# Minibinder design against a DUF4258 domain-containing protein

Target sequence: MKKIEIIPIAKKKSEQRGIWEDWIKETINSPEQVVEGYGGRKVAHRKYILGDKEYLLRVIYEEKEELYVVVTTYRTSQIDRYWREEKDENRI

Starting binder sequence: MNFSYEEMKAIVRSKKDEGEREGVSEEDLYNEVDIEFQDLLLALGVTYSELYEINFARLMAEVEQ

The predicted pose of the binder on its target:
């Protein structure tokens, strides 16, 4: 299992946004979806329910040989904006 | 860093206006603008250390005036 490094800017942003480190680690280690982000970065996706609303946690990271480097993370209610639906893309 | 404060503020305003046109909720807008701003600066060669020093909260507050 690769180590997870959260760089200083990602830690600062996660604290400002109220995102628990345990959620970041869970999303990296057990993503529901991984998509391509800007600059060759990857985005791990995992849905969470807070109260009566569903949110998407997005963890933006760089994958290295022995390490995941988290560069930022945020939560959004705009799930359809980011969630990839594979059946919808390749409907026959 | 190759960006002035006023250039960064113009970028934040553009990303905010785009998010509003796309219907991004008030709850999500701040963070989505922050991320889009960060992604653009990274694409233009800004380092993570330089991004750490940027006061995004101030930029966003001034754009919201």
């Amino acid at each position: 299992m690769k180590k997870i490094e959260i760089i200083p800017i990602a830690k600062k942003k996660s604290e400002q946004r109220g995102i628990w480190e345990d959620w970041i680690k869970e999303t990296i280690n057990s993503p529901e979806q991984v998509v391509e982000g800007y600059g060759g970065r990857k985005v791990a996706h995992r849905k969470y329910i807070l109260g009566d609303k569903e949110y998407l946690l997005r963890v933006i990271y760089e994958e290295k040989e022995e390490l995941y480097v988290v560069v930022t993370t945020y939560r959004t209610s705009q799930i359809d904006r980011y969630w990839r639906e594979e059946k919808d893309e390749n409907r026959i | 860093m190759n960006f002035s404060y006023e250039e960064m503020k113009a970028i934040v305003r553009s990303k905010k206006d785009e998010g509003e046109r796309e219907g991004v909720s008030e709850e999500d807008l701040y963070n989505e603008v922050d991320i889009e701003f960060q992604d653009l600066l990274l694409a233009l060669g800004v380092t993570y250390s330089e991004l750490y020093e940027i006061n995004f909260a101030r930029l966003m507050a001034e754009v919201e005036q």

All structures and binding outcomes described here were computed, not measured.

## The interface edges and central helix

The first design, E22D/Q38N/Y52E/N55S, was predicted to destabilize the complex greatly, so the starting binder remained the incumbent. Binder E22 in helix 1 had formed a salt bridge with target R81, while Y52 in helix 3 had rested against target P8, I9 and K12. The variant could not be placed reliably, leaving the cause unresolved.

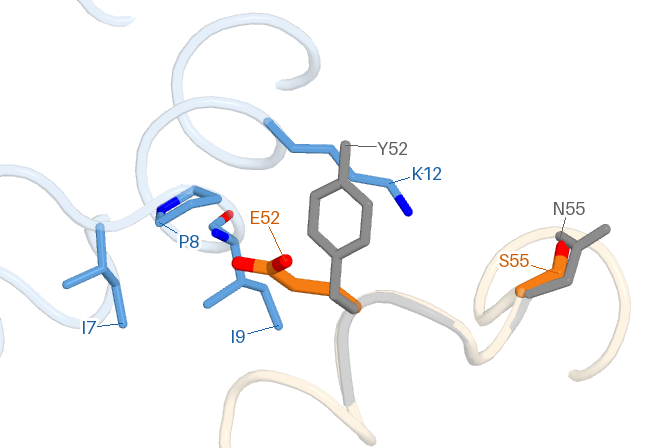
Y52E/N55S overlaid on the earlier pose near target I7, P8, I9 and K12, with old side chains gray, new ones orange and target residues blue. Here and below, any dashes link polar atoms that lie close in one sampled model; a bond that most other predictions lack is treated as absent in the text.

G19F/I35F/E36D/Y52E was computed to be unfavorable. In helix 2, F35 added target R58 and I60 to the isoleucine's contacts, and F19 reached target R81. However, E52 retained only target I9, and binder E32 lost its salt bridge to R81. These losses may have outweighed the extra packing.

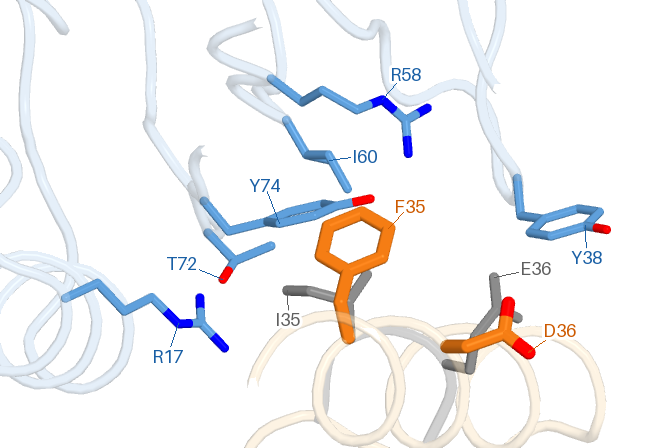
I35F/E36D beside target Y38, R58, I60, T72 and Y74.

For N31D/D34E/I35A/Y52E, the predicted effect was negative. Binder E34 preserved the salt bridges to target K13 and R17, but the small A35 lost target T72, and E52 again met only target I9. Thinner packing was a plausible cause, although the binder also shifted position.

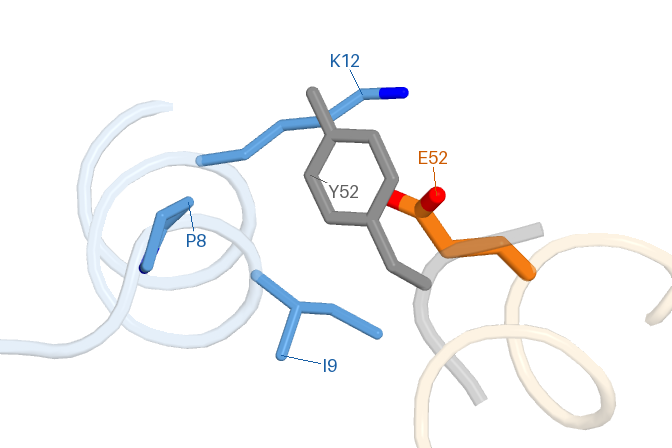
Y52E beside target P8, I9 and K12.

## The acidic loop and flanking helices

E27R/E36L/L42M/I54Q was computed to be highly unfavorable, with no dependable binding mode. Binder E27, in the loop before helix 2, had paired with target K53 and hydrogen-bonded to target Y55. Reversing its charge could have introduced repulsion, but that mutation was not tested alone.

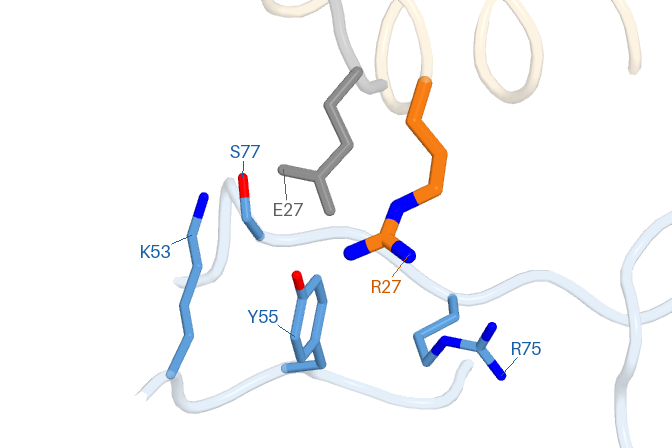
E27R overlaid on the earlier pose near target K53, Y55, R75 and S77.

D28E/E36D/D39G/Y52E had a large negative predicted effect. Binder D28 had hydrogen-bonded to target S77, and D39 had leaned on target Y38. Glycine at position 39 removed that side chain and may have loosened helix 2, though the modelled complex was too uncertain to tell.

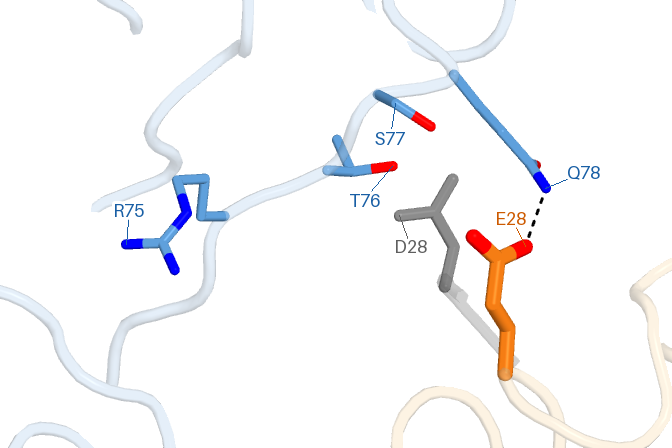
D28E beside target R75, T76, S77 and Q78.

V24W/Y48L was predicted to destabilize the complex severely, leaving no credible placement. Binder Y48 had combined packing against target I7, I9 and V71 with hydrogen bonds to target R41 and E62, which a leucine side chain cannot make. Tryptophan may also have been too bulky where binder V24 had met target R81.

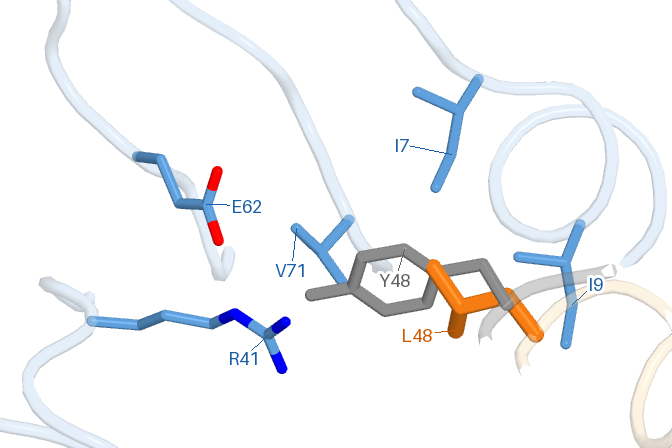
Y48L among target I7, I9, R41, E62 and V71.

## Helix 2 and the target strands

Q38G/L42F was computed to be unfavorable. Binder F42 lay more closely against target R41 than leucine had, but G38 gave up the glutamine's faint contacts, and binder Y48 lost target I9. Glycine's low helix propensity may have contributed.

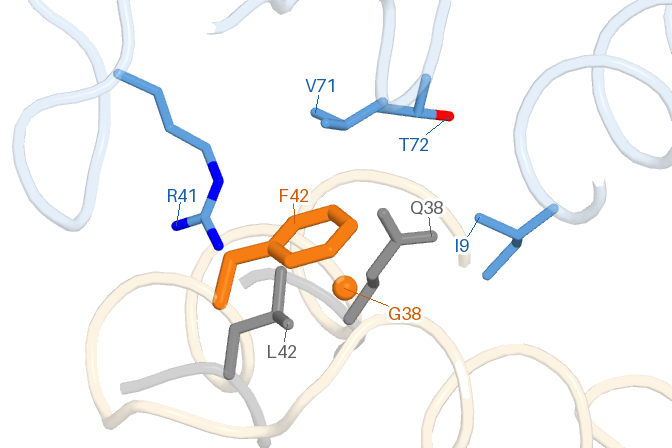
Q38G/L42F beside target I9, R41, V71 and T72.

D28S/N31D/I35F/D39H was predicted to stabilize the complex greatly and became the incumbent. Binder D31 gained a salt bridge to target R17, and the F35 ring spread across target R58, I60, T72, T73 and Y74. Binder H39 reached target G37 and I60 and hydrogen-bonded to the backbone of target Y38. In the binder's loop, S28 gave up the hydrogen bonds to target S77, while G23 and S25 gained backbone hydrogen bonds with target Q78.

Charge pairing and broader coverage of the strands probably helped together. N31D and I35F had each appeared in a rejected design, so the credit belonged to the combination.

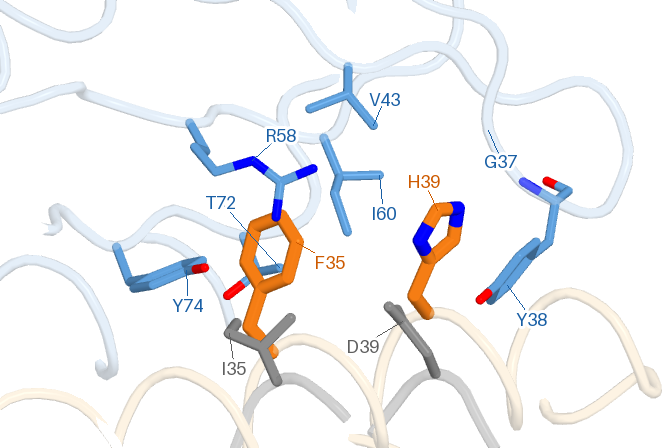
I35F/D39H against target G37, Y38, R58, I60, T72 and Y74.

On this new incumbent, F35A/Y52D had a negative predicted effect. Of the ring's partners, A35 kept only target Y74. Binder D52 formed a salt bridge with target K12, but binder E22 lost its bonds to target R81. The new charge pair apparently could not offset the losses.

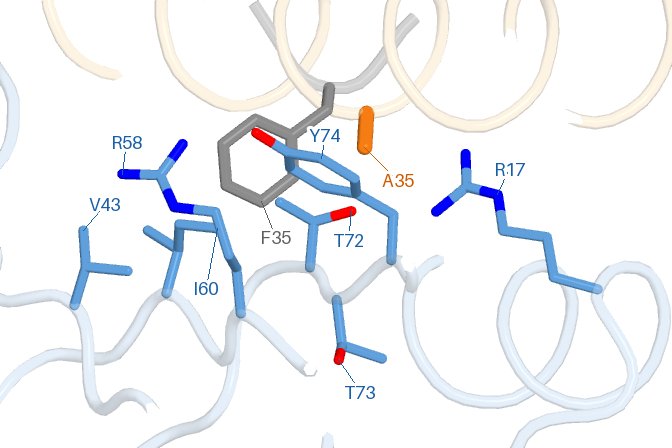
F35A facing target R58, I60, T72, T73 and Y74.

F35Y/L42W/L51Y/Y52E was computed to be strongly unfavorable and gave no trustworthy arrangement. Binder F35 had covered the strands, L42 had met target R41 and V71, and L51 had met target I9. Enlarging all three may have crowded the interface.

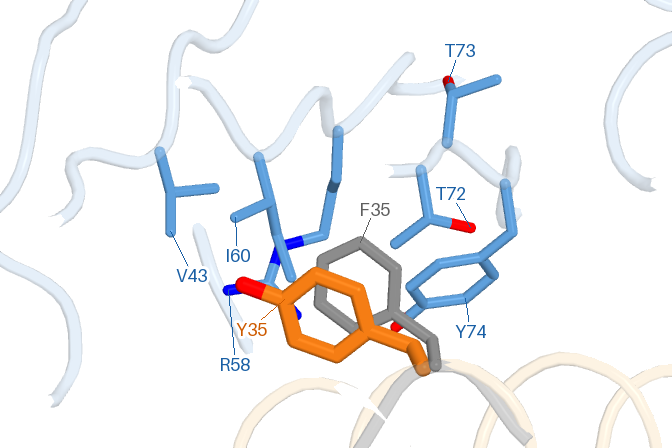
F35Y overlaid on the earlier pose near target V43, I60, T72 and Y74.

With D31Y/E32D/F35W/Q38F, the complex was predicted to be greatly destabilized. The mutations removed the charge facing target R17, shortened the acid that had reached target Y74, R81 and Y82, and eliminated the amide bonded to target T72. Lost polar contacts and added bulk were both plausible causes, but the new geometry was uncertain.

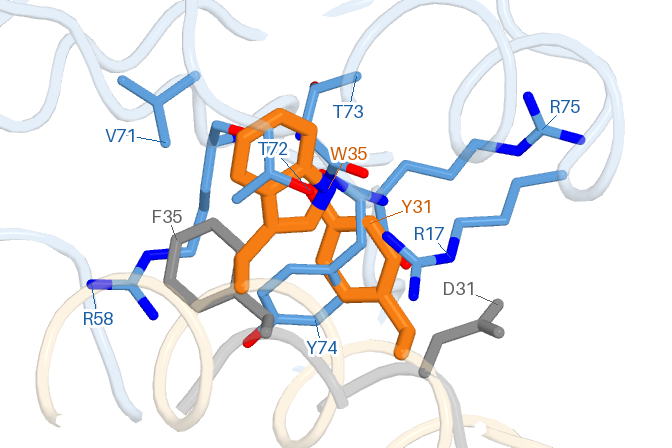
D31Y/F35W overlaid on the earlier pose near target R17, R58, T72 and Y74.

The predicted effect of S28L/F35S/E36M/A43N was sharply negative, and no clear binding mode emerged. Serine offered little of the nonpolar surface of binder F35. The design also replaced binder E36 and A43, which had engaged target Y38 through a hydrogen bond and packing, respectively.

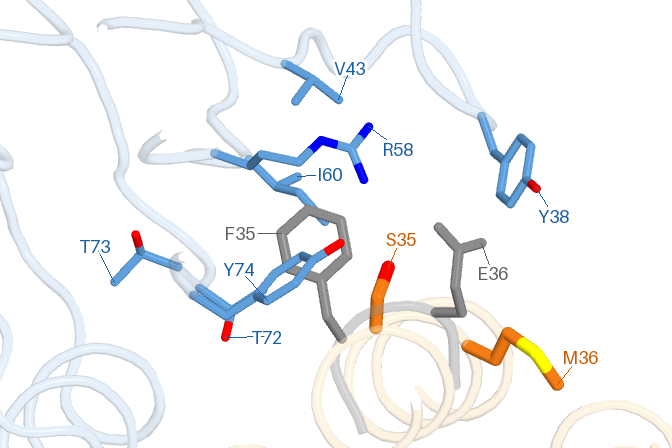
F35S/E36M overlaid on the earlier pose near target Y38, I60 and Y74.

## Helix 3 and the surroundings of the central patch

Q38T/Y52E was computed to be favorable and was carried forward as the incumbent. Binder T38 stayed against target T72, though without the glutamine's hydrogen bond. Binder E52 kept target P8 and I9 and hydrogen-bonded to the I9 backbone, while F35 additionally reached target V43.

A carboxylate can suit the exposed backbone amides at the start of a helix, which may explain the gain. Y52E had previously appeared only in rejected designs, so its value may have depended on its neighbors or been masked by them.

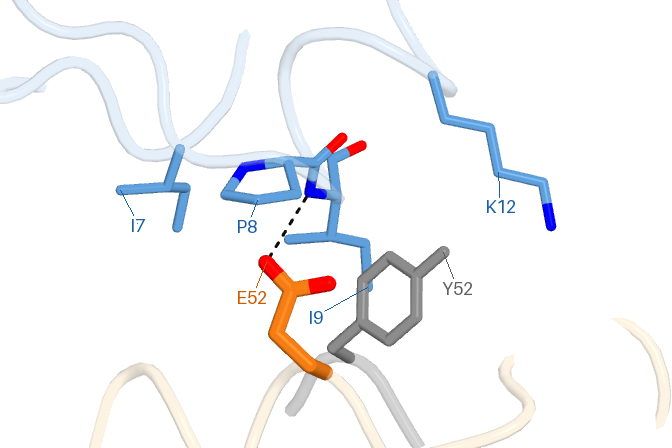
Y52E beside target I7, P8, I9 and K12.

V24L/L40Y/L42W/A43T was predicted to destabilize the complex substantially. Binder W42 extended to target I60 and E62, but T43 only grazed target Y38, and Y40 found no lasting partner. The binder shifted and lost backbone hydrogen bonds with target Q78 and R81, suggesting that local bulk was accommodated at a distant cost.

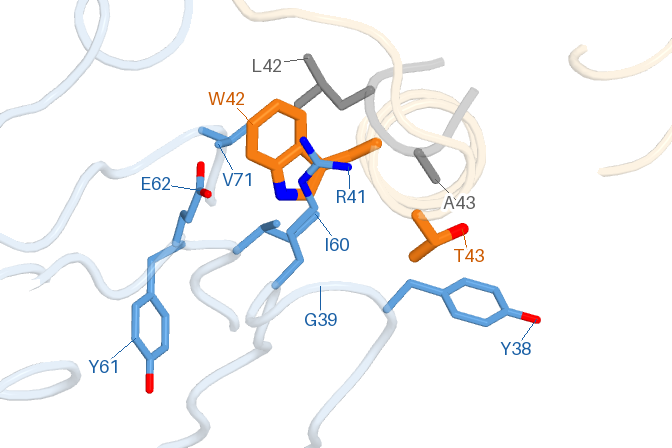
L42W/A43T beside target Y38, R41, I60, E62 and V71.

For S28Q/E36W/H39Q/Y48I, the predicted effect was strongly negative. Binder Q39 preserved the histidine's contacts, Q28 hydrogen-bonded to target T76 and S77, and W36 to target Y38. Yet I48 retained only target I7, losing the hydrogen bonds to target R41 and E62. That loss, along with the backbone bonds to target Q78 and R81, probably outweighed the additions.

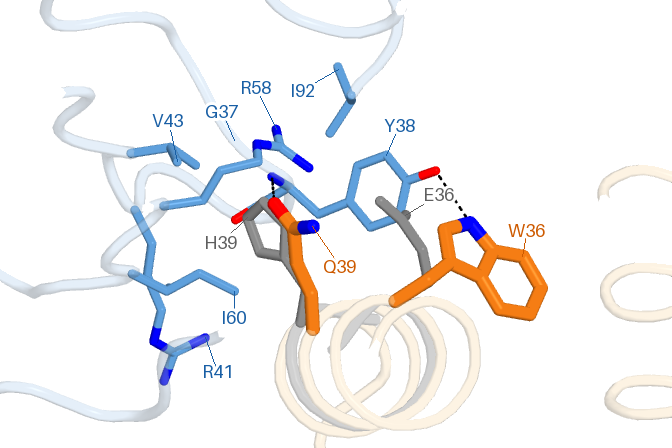
E36W/H39Q beside target G37, Y38, R58 and I60.

E22N/V24H/F35N/E52Y was computed to be very unfavorable, with the binder's position left unresolved. It neutralized the partner of target R81, removed the carboxylate near target I9 and put a small polar amide in place of binder F35. Tyrosine at position 52 had been tolerated before, making the other mutations likelier causes of so large a change.

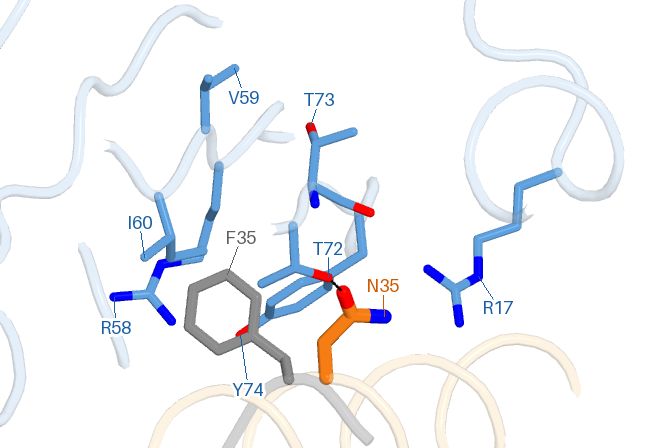
F35N facing target R58, I60, T72, T73 and Y74.

E22I/D34G/L42Y/I54L was predicted to destabilize the complex greatly and yielded no reliable structure. Binder E22 had paired with target R81, and D34 with target K13 and R17. Losing both acids may have been costly, as may placing glycine in helix 2 or a larger ring against target R41 and V71.

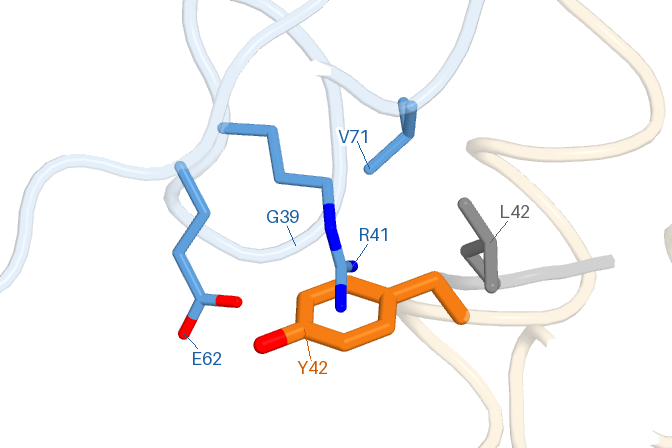
L42Y overlaid on the earlier pose near target G39, R41, E62 and V71.

## The whole interface

The best design carried D28S/N31D/I35F/Q38T/D39H/Y52E. It was computed to be far more favorable than the start, with a confidently modelled interface.

Final binder sequence: MNFSYEEMKAIVRSKKDEGEREGVSEESLYDEVDFEFTHLLLALGVTYSELEEINFARLMAEVEQ

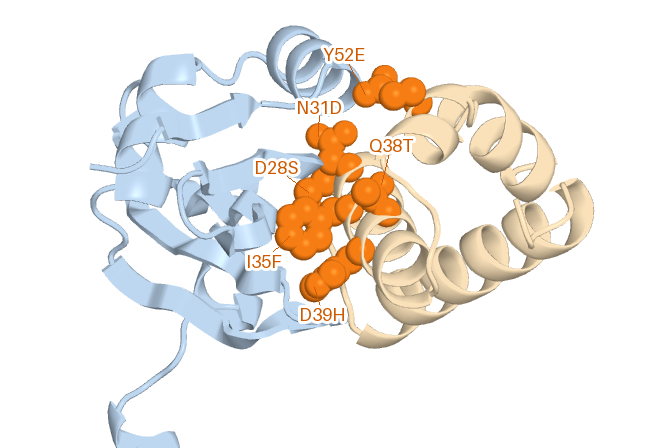
The final complex, with the target pale blue, the binder pale orange and side chains that differ from the start as orange spheres.

The predictions favored a helix laid across the target's strands, centered on phenylalanine at binder position 35 against target V43, R58, I60 and T72 through Y74. Along that helix, binder H39 supplied packing and a hydrogen bond to the target Y38 backbone, while T38, L42 and A43 fitted with modest bulk. In helix 3, the preferred design kept tyrosine at 48, offering both a ring and a hydroxyl, and placed glutamate at 52, which was favored only together with T38.

Around this center, the predictions favored acids facing the target's basic residues: binder E22 with target R81, E27 with target K53, D31 with target R17, and D34 with target K13 and R17. Binder E32 hydrogen-bonded to target Y74 and Y82, and the loop at G23 and S25 held target Q78.

The predictions disfavored designs that removed those charges, replaced F35, made position 48 aliphatic, put an aromatic residue at 42 or introduced glycine into helix 2. Every design changed several residues at once, so these preferences remain inferences from combinations.